The target was an AfsR/SARP family transcriptional regulator from Actinomadura.

Target sequence: MNFGILGPLTVWREGERLDLGTPKARVLLAVLLCHAGTPVPEDQLIGALWGDAPPKSAGKNVQTYVHRLRRRLGDPARVVRQGPGYLVSLVRDELDAARFEDLAAQGAPRRRPVSRRRRPAICAKR

Starting nanobody, numbered sequentially along the chain: QVQLVETGGGLVQPGGSLRLSCTASGFTVSSYQNTWYRQAPGKQRELVAVITAGDGNTNYTDSVRGRFTISRDNTKNMVYLQMNSLKPEDTAVYYCNVALSNSWGQGTQVTVSS

All structures and binding outcomes here were computed, not measured.

## Candidate 1

Swapping in glutamine in place of Thr52 (CDR2) and leucine in place of Val98 (CDR3) was predicted to leave the nanobody a far weaker binder than the starting design. Thr52 had rested against target Val80 and Gln82, while Val98 only grazed target Val91. The variant could not be placed reliably, so no new contacts explained the loss.

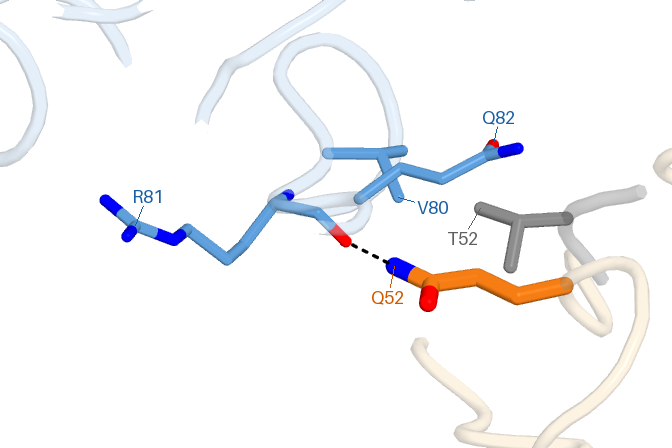
Glutamine (orange) in place of Thr52 (gray), with target Val80, Arg81 and Gln82 (blue). Throughout, dashed lines are the polar contacts of just the one model drawn; only those that persist from model to model count as bonds in the text.

## Candidate 2

For proline in place of Asp55, serine in place of Asn59 and alanine in place of Leu100, the predicted effect on binding was strongly unfavorable. In CDR2, Pro55 lost the hydrogen bond to the target's Gly83 backbone, and Ser59 bonded to the backbone of target Pro76 but no longer Val79. In CDR3, Leu100 had packed against target Ala36, Gly37 and Arg92 and paired backbones with Leu90. Alanine, probably too short for this site, kept only glancing contacts.

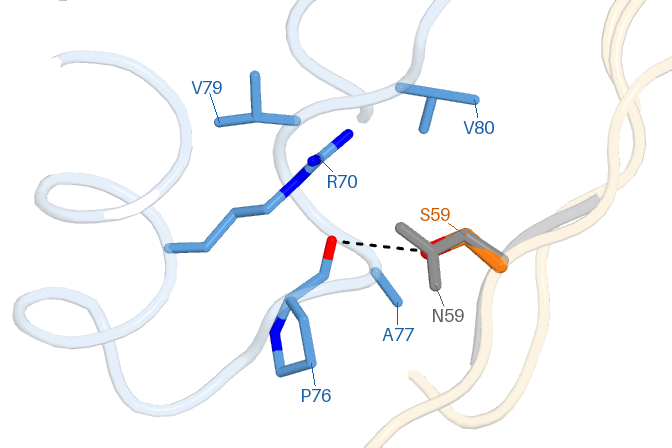
Serine in place of Asn59, with target Pro76, Ala77, Val79 and Val80.

## Candidate 3

With lysine in place of Asn97 and leucine in place of Val98, predicted affinity fell sharply. At the base of CDR3, Asn97 had leaned on target Val91, which Val98 barely reached. No dependable complex emerged. A charged lysine may suit that nonpolar neighbor poorly, but neither mutation was tried alone.

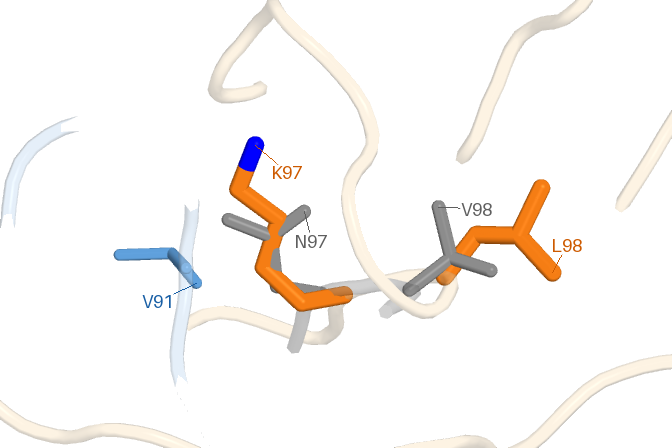
Lysine in place of Asn97 and leucine in place of Val98, with target Val91.

## Candidate 4

Putting aspartate in place of Leu100 and glutamine in place of Ser101 gave a weaker predicted binder. The original residues had formed backbone hydrogen bonds with target Leu90 and Arg92, respectively. Both bonds disappeared along with the leucine's packing, and the replacements only brushed the surface. Since any side chain leaves those backbone groups in the chain, the loop had probably shifted.

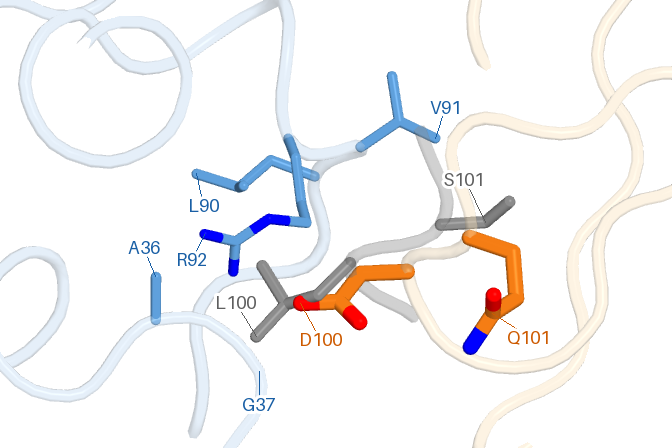
Aspartate in place of Leu100 and glutamine in place of Ser101, with target Ala36, Gly37 and Leu90 to Arg92.

## Candidate 5

The computed effect of serine in place of Val50, glutamate in place of Asn57 and leucine in place of Asn59 was very unfavorable. Val50 had touched target Val80, and the asparagines had hydrogen-bonded to the target backbone at Pro76, Val79 and Arg81. Altering so much of CDR2 may have loosened its hold, though the variant's position was too uncertain to tell.

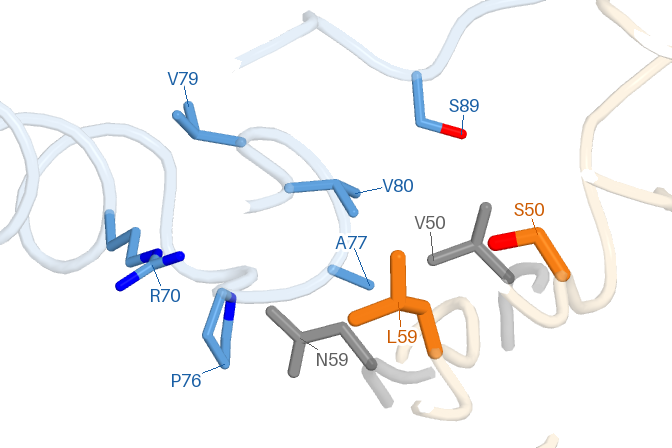
Leucine in place of Asn59 and serine in place of Val50, with target Pro76, Ala77, Val79 and Val80.

## Candidate 6

With serine in place of Ala99 and aspartate in place of Ser101, modelled affinity went down. Ser99, like the alanine, hardly met the target. Asp101 lost the backbone hydrogen bond to target Arg92 and formed no salt bridge with it, despite the opposite charge. A salt bridge did appear between nanobody Arg45 and target Asp93, but apparently did not compensate.

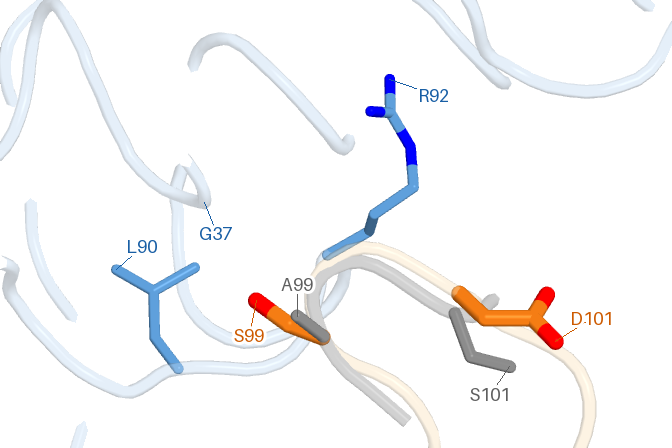
Aspartate in place of Ser101 and serine in place of Ala99, with target Gly37, Leu90 and Arg92.

## Candidate 7

Introducing threonine in place of Asp55, isoleucine in place of Val98 and aspartate in place of Ser101 was predicted to weaken binding greatly. Asp55 and Ser101 had hydrogen-bonded to the backbones of target Gly83 and Arg92, so two loops may have been disturbed at once. There was no trustworthy model of the complex to confirm this.

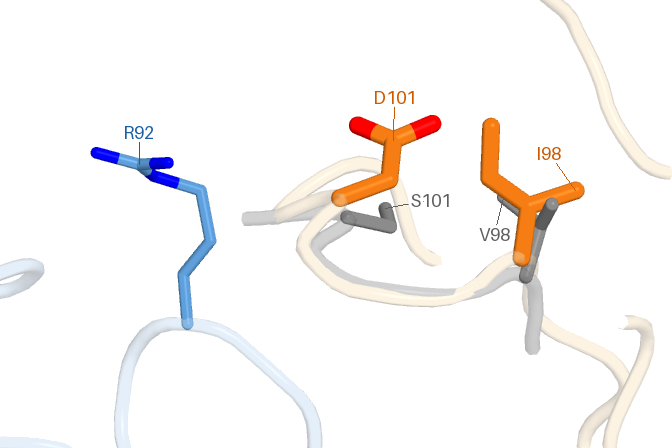
Aspartate in place of Ser101 and isoleucine in place of Val98, with target Arg92.

## Candidate 8

Leucine in place of Asp55 and tyrosine in place of Asn102 had a strongly unfavorable effect on predicted binding. A leucine side chain cannot reproduce the aspartate's hydrogen bond to target Gly83, and tyrosine is much bulkier than the asparagine that had lain against target Arg92. Either could have mattered, but the new contacts were unresolved.

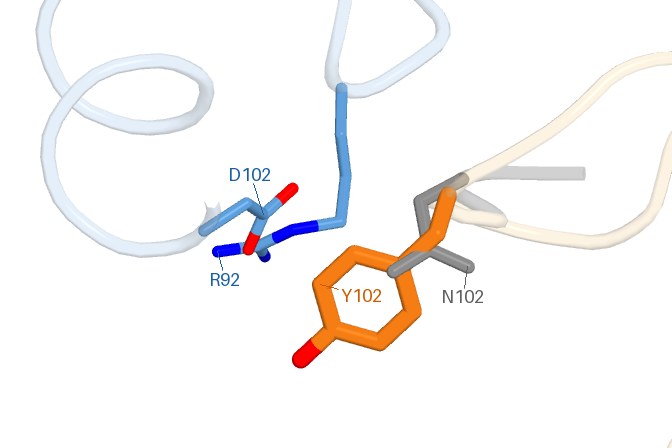
Tyrosine in place of nanobody Asn102, with target Arg92 and Asp102.

## Candidate 9

With leucine in place of both Val50 and Thr52, computed affinity dropped steeply. Both original residues had packed on target Val80, and Thr52 also on Gln82. The variant found no convincing position. As in candidate 1, a longer side chain at 52 accompanied a large loss, perhaps because room there is limited.

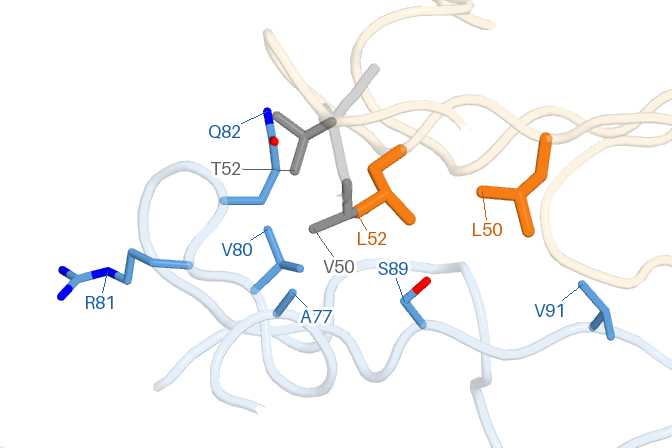
Leucine in place of Thr52 and of Val50, with target Ala77, Val80, Arg81 and Gln82.

## Candidate 10

Swapping in asparagine in place of Gly54 and phenylalanine in place of Leu100 was predicted to make the nanobody a stronger binder. Phe100 kept the leucine's contacts with target Ala36, Gly37 and Arg92 and added packing on Leu90, Val91, Leu95 and Ala98, although the backbone bond to Leu90 was lost. Nanobody Asn102 exchanged its contact with target Arg92 for a hydrogen bond to target Asp102.

Position 54 made no consistent contact before or after. The broad ring covering a mostly nonpolar patch was therefore the likelier cause, though it was not tested alone. Both mutations were carried forward in the best design so far.

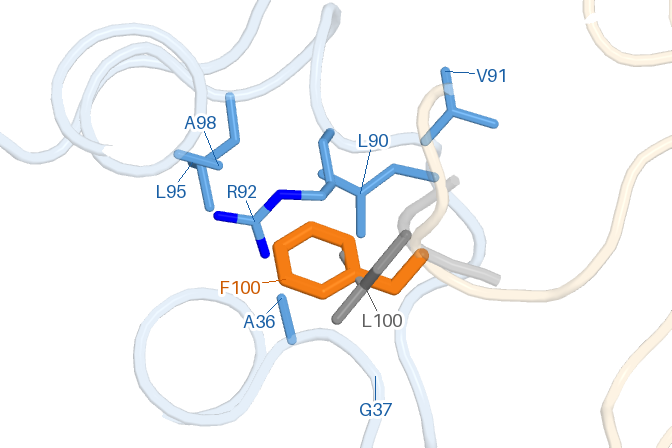
Phenylalanine in place of Leu100, with target Ala36, Gly37, Leu90 to Arg92, Leu95 and Ala98.

## Candidate 11

For arginine in place of Gln33 and glycine in place of Phe100, the predicted effect relative to the best design so far was very unfavorable. Gln33, in CDR1, had touched and hydrogen-bonded to target Ser89. Glycine removed the whole ring that had covered the patch around target Leu90, a plausible cost, but no reliable complex was obtained and the arginine may also have contributed.

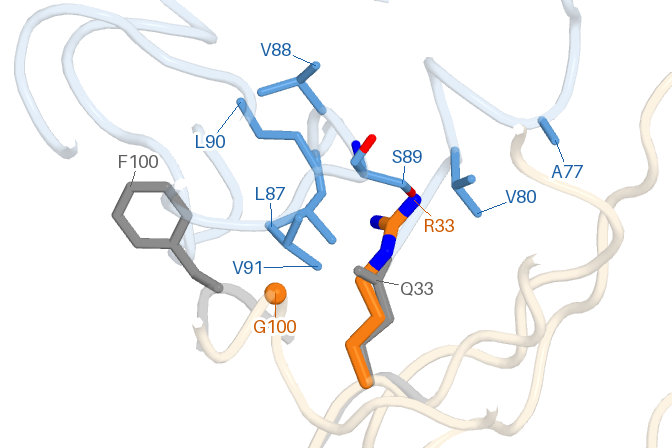
Glycine in place of Phe100 and arginine in place of Gln33, laid onto the earlier design's pose, with target Val80 and Leu87 to Val91.

## Candidate 12

With proline in place of Val50 and leucine in place of Phe100, predicted affinity declined. Pro50 only skimmed target Ala77 and Val80, where valine had packed. Leu100 held target Ala36, Gly37 and Leu90 but lacked the ring's reach to Val91, Arg92, Leu95 and Ala98, and nanobody Ser101 lost its backbone bond to target Arg92. Thinner packing in either loop could explain the result.

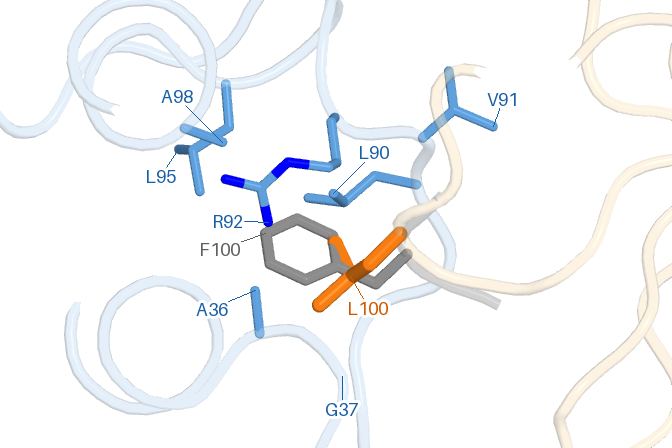
Leucine in place of Phe100, with target Ala36, Gly37, Leu90 to Arg92, Leu95 and Ala98.

## Candidate 13

Putting arginine in place of Asn57 and serine in place of Asn102 left a weaker predicted binder. Asn57 had hydrogen-bonded to the backbone of target Arg81, whereas Arg57 brought a like charge close to that residue, which was probably repulsive. Ser102 lay against target Arg92 instead of bonding to target Asp102, and nanobody Thr52 lost its packing on target Val80.

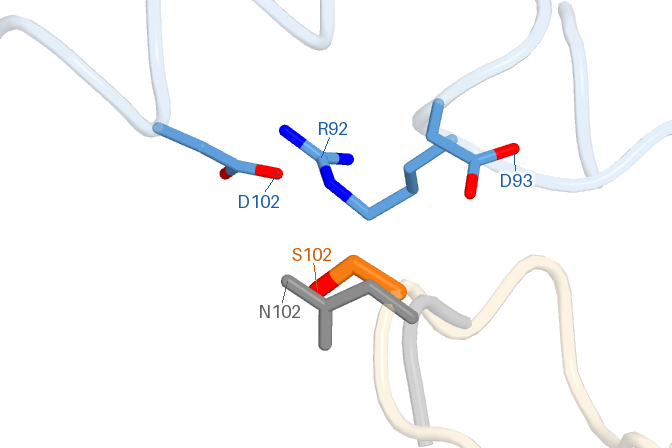
Serine in place of nanobody Asn102, with target Arg92, Asp93 and Asp102.

## Candidate 14

The modelled effect on binding of glutamate in place of Asp55, phenylalanine in place of Asn59 and glycine in place of Ala99 was favorable. Glu55 preserved the hydrogen bond to target Gly83, and Gly99 only grazed target Leu90. Phe59 gave up a hydrogen bond to the target's Pro76 backbone but extended its packing from Ala77 to Val80 and Arg81, while nanobody Asn57 lost its bond to target Arg81.

The ring's wider coverage may have outweighed the lost bonds. Leucine at 59 had been part of a large predicted loss in candidate 5, though alongside different mutations. All three new mutations entered the best design so far.

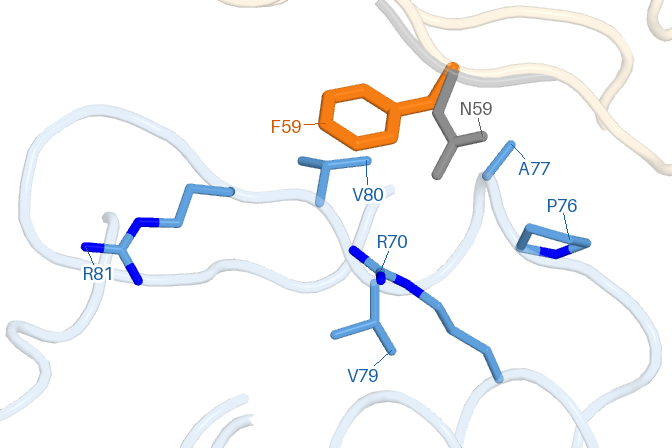
Phenylalanine in place of Asn59, with target Pro76, Ala77, Val80 and Arg81.

## Candidate 15

With phenylalanine in place of Asn57 and valine in place of Phe100, expected affinity fell a long way. Position 57 had only marginal contact with target Arg81 before and after. Val100 packed and paired backbones with target Arg92 but left the rest of the ring's patch uncovered, and nanobody Ser101 lost its own bond to that arginine. Nonpolar character alone seemed insufficient at 100, although contacts made by nanobody Phe59 and Thr61 also suffered.

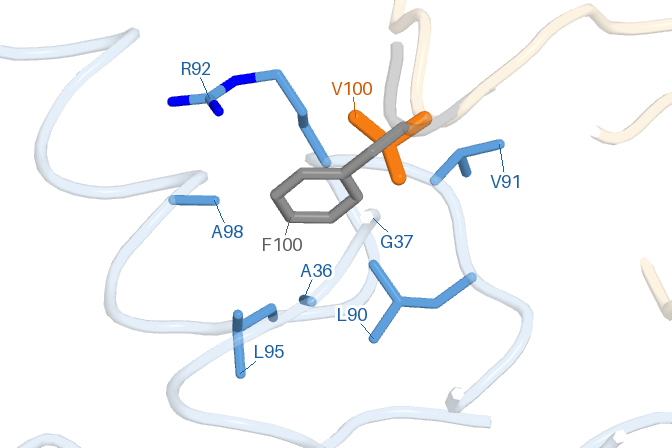
Valine in place of Phe100, with target Ala36, Gly37, Leu90 to Arg92, Leu95 and Ala98.

## Candidate 16

Swapping in aspartate in place of Glu55 and leucine in place of Gly99 produced a stronger predicted binder. Either acid at 55 bonded to the target's Gly83 backbone, so the clearer change was Leu99, which settled against target Gly37 and Leu87 where glycine had offered no side chain. This added nonpolar contact probably helped, though it was not isolated.

Nanobody Phe100 gained a backbone bond to target Leu90 while losing its packing on Val91, and several more distant contacts shifted. Both mutations were kept.

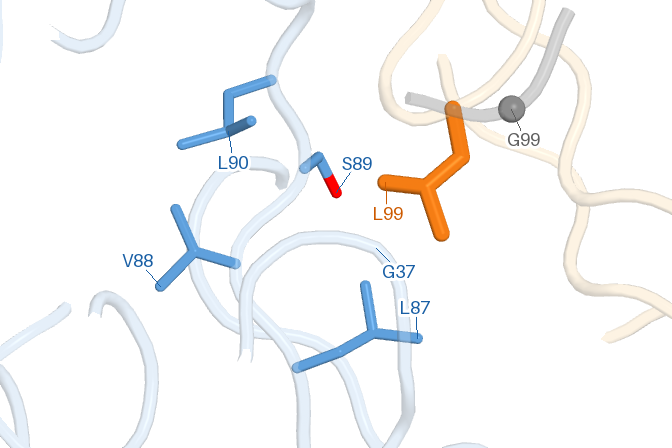
Leucine in place of Gly99, with target Gly37 and Leu87 to Leu90.

## The resulting design

Candidate 16 was the best overall and was predicted to bind far better than the starting nanobody. It carried asparagine in place of Gly54, phenylalanine in place of Asn59, leucine in place of Ala99 and phenylalanine in place of Leu100.

Final sequence: QVQLVETGGGLVQPGGSLRLSCTASGFTVSSYQNTWYRQAPGKQRELVAVITANDGNTFYTDSVRGRFTISRDNTKNMVYLQMNSLKPEDTAVYYCNVLFSNSWGQGTQVTVSS

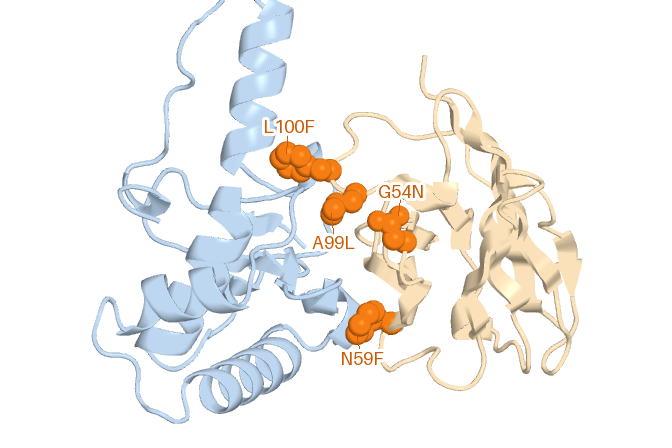
The final complex, with the target in pale blue, the nanobody in pale orange and side chains that differ from the start as orange spheres.

## What the predictions favored

Every candidate combined mutations, so preferences at single positions remain inferences. The predictions favored large nonpolar side chains at three nanobody positions: phenylalanine at 100 against target Ala36, Gly37, Leu90, Arg92 and Ala98; leucine at 99 against target Gly37 and Leu87; and phenylalanine at 59 against target Ala77 and Val80.

Around these, they favored an acidic residue at 55 for the target's Gly83 backbone, serine at 101 for backbone pairing with target Arg92, glutamine at 33 for target Ser89, and compact valine and threonine at 50 and 52. The unmutated framework also carried part of the interface. Its Tyr37, Arg45 and Trp104 engaged the target's Val91, Asp93 and Glu94, while its Leu47 covered target Ala77 and Arg78.

The predictions argued against smaller or charged residues at 100, longer side chains at 52, replacing Ser101, losing the acid at 55, and a positive charge at 57 beside target Arg81.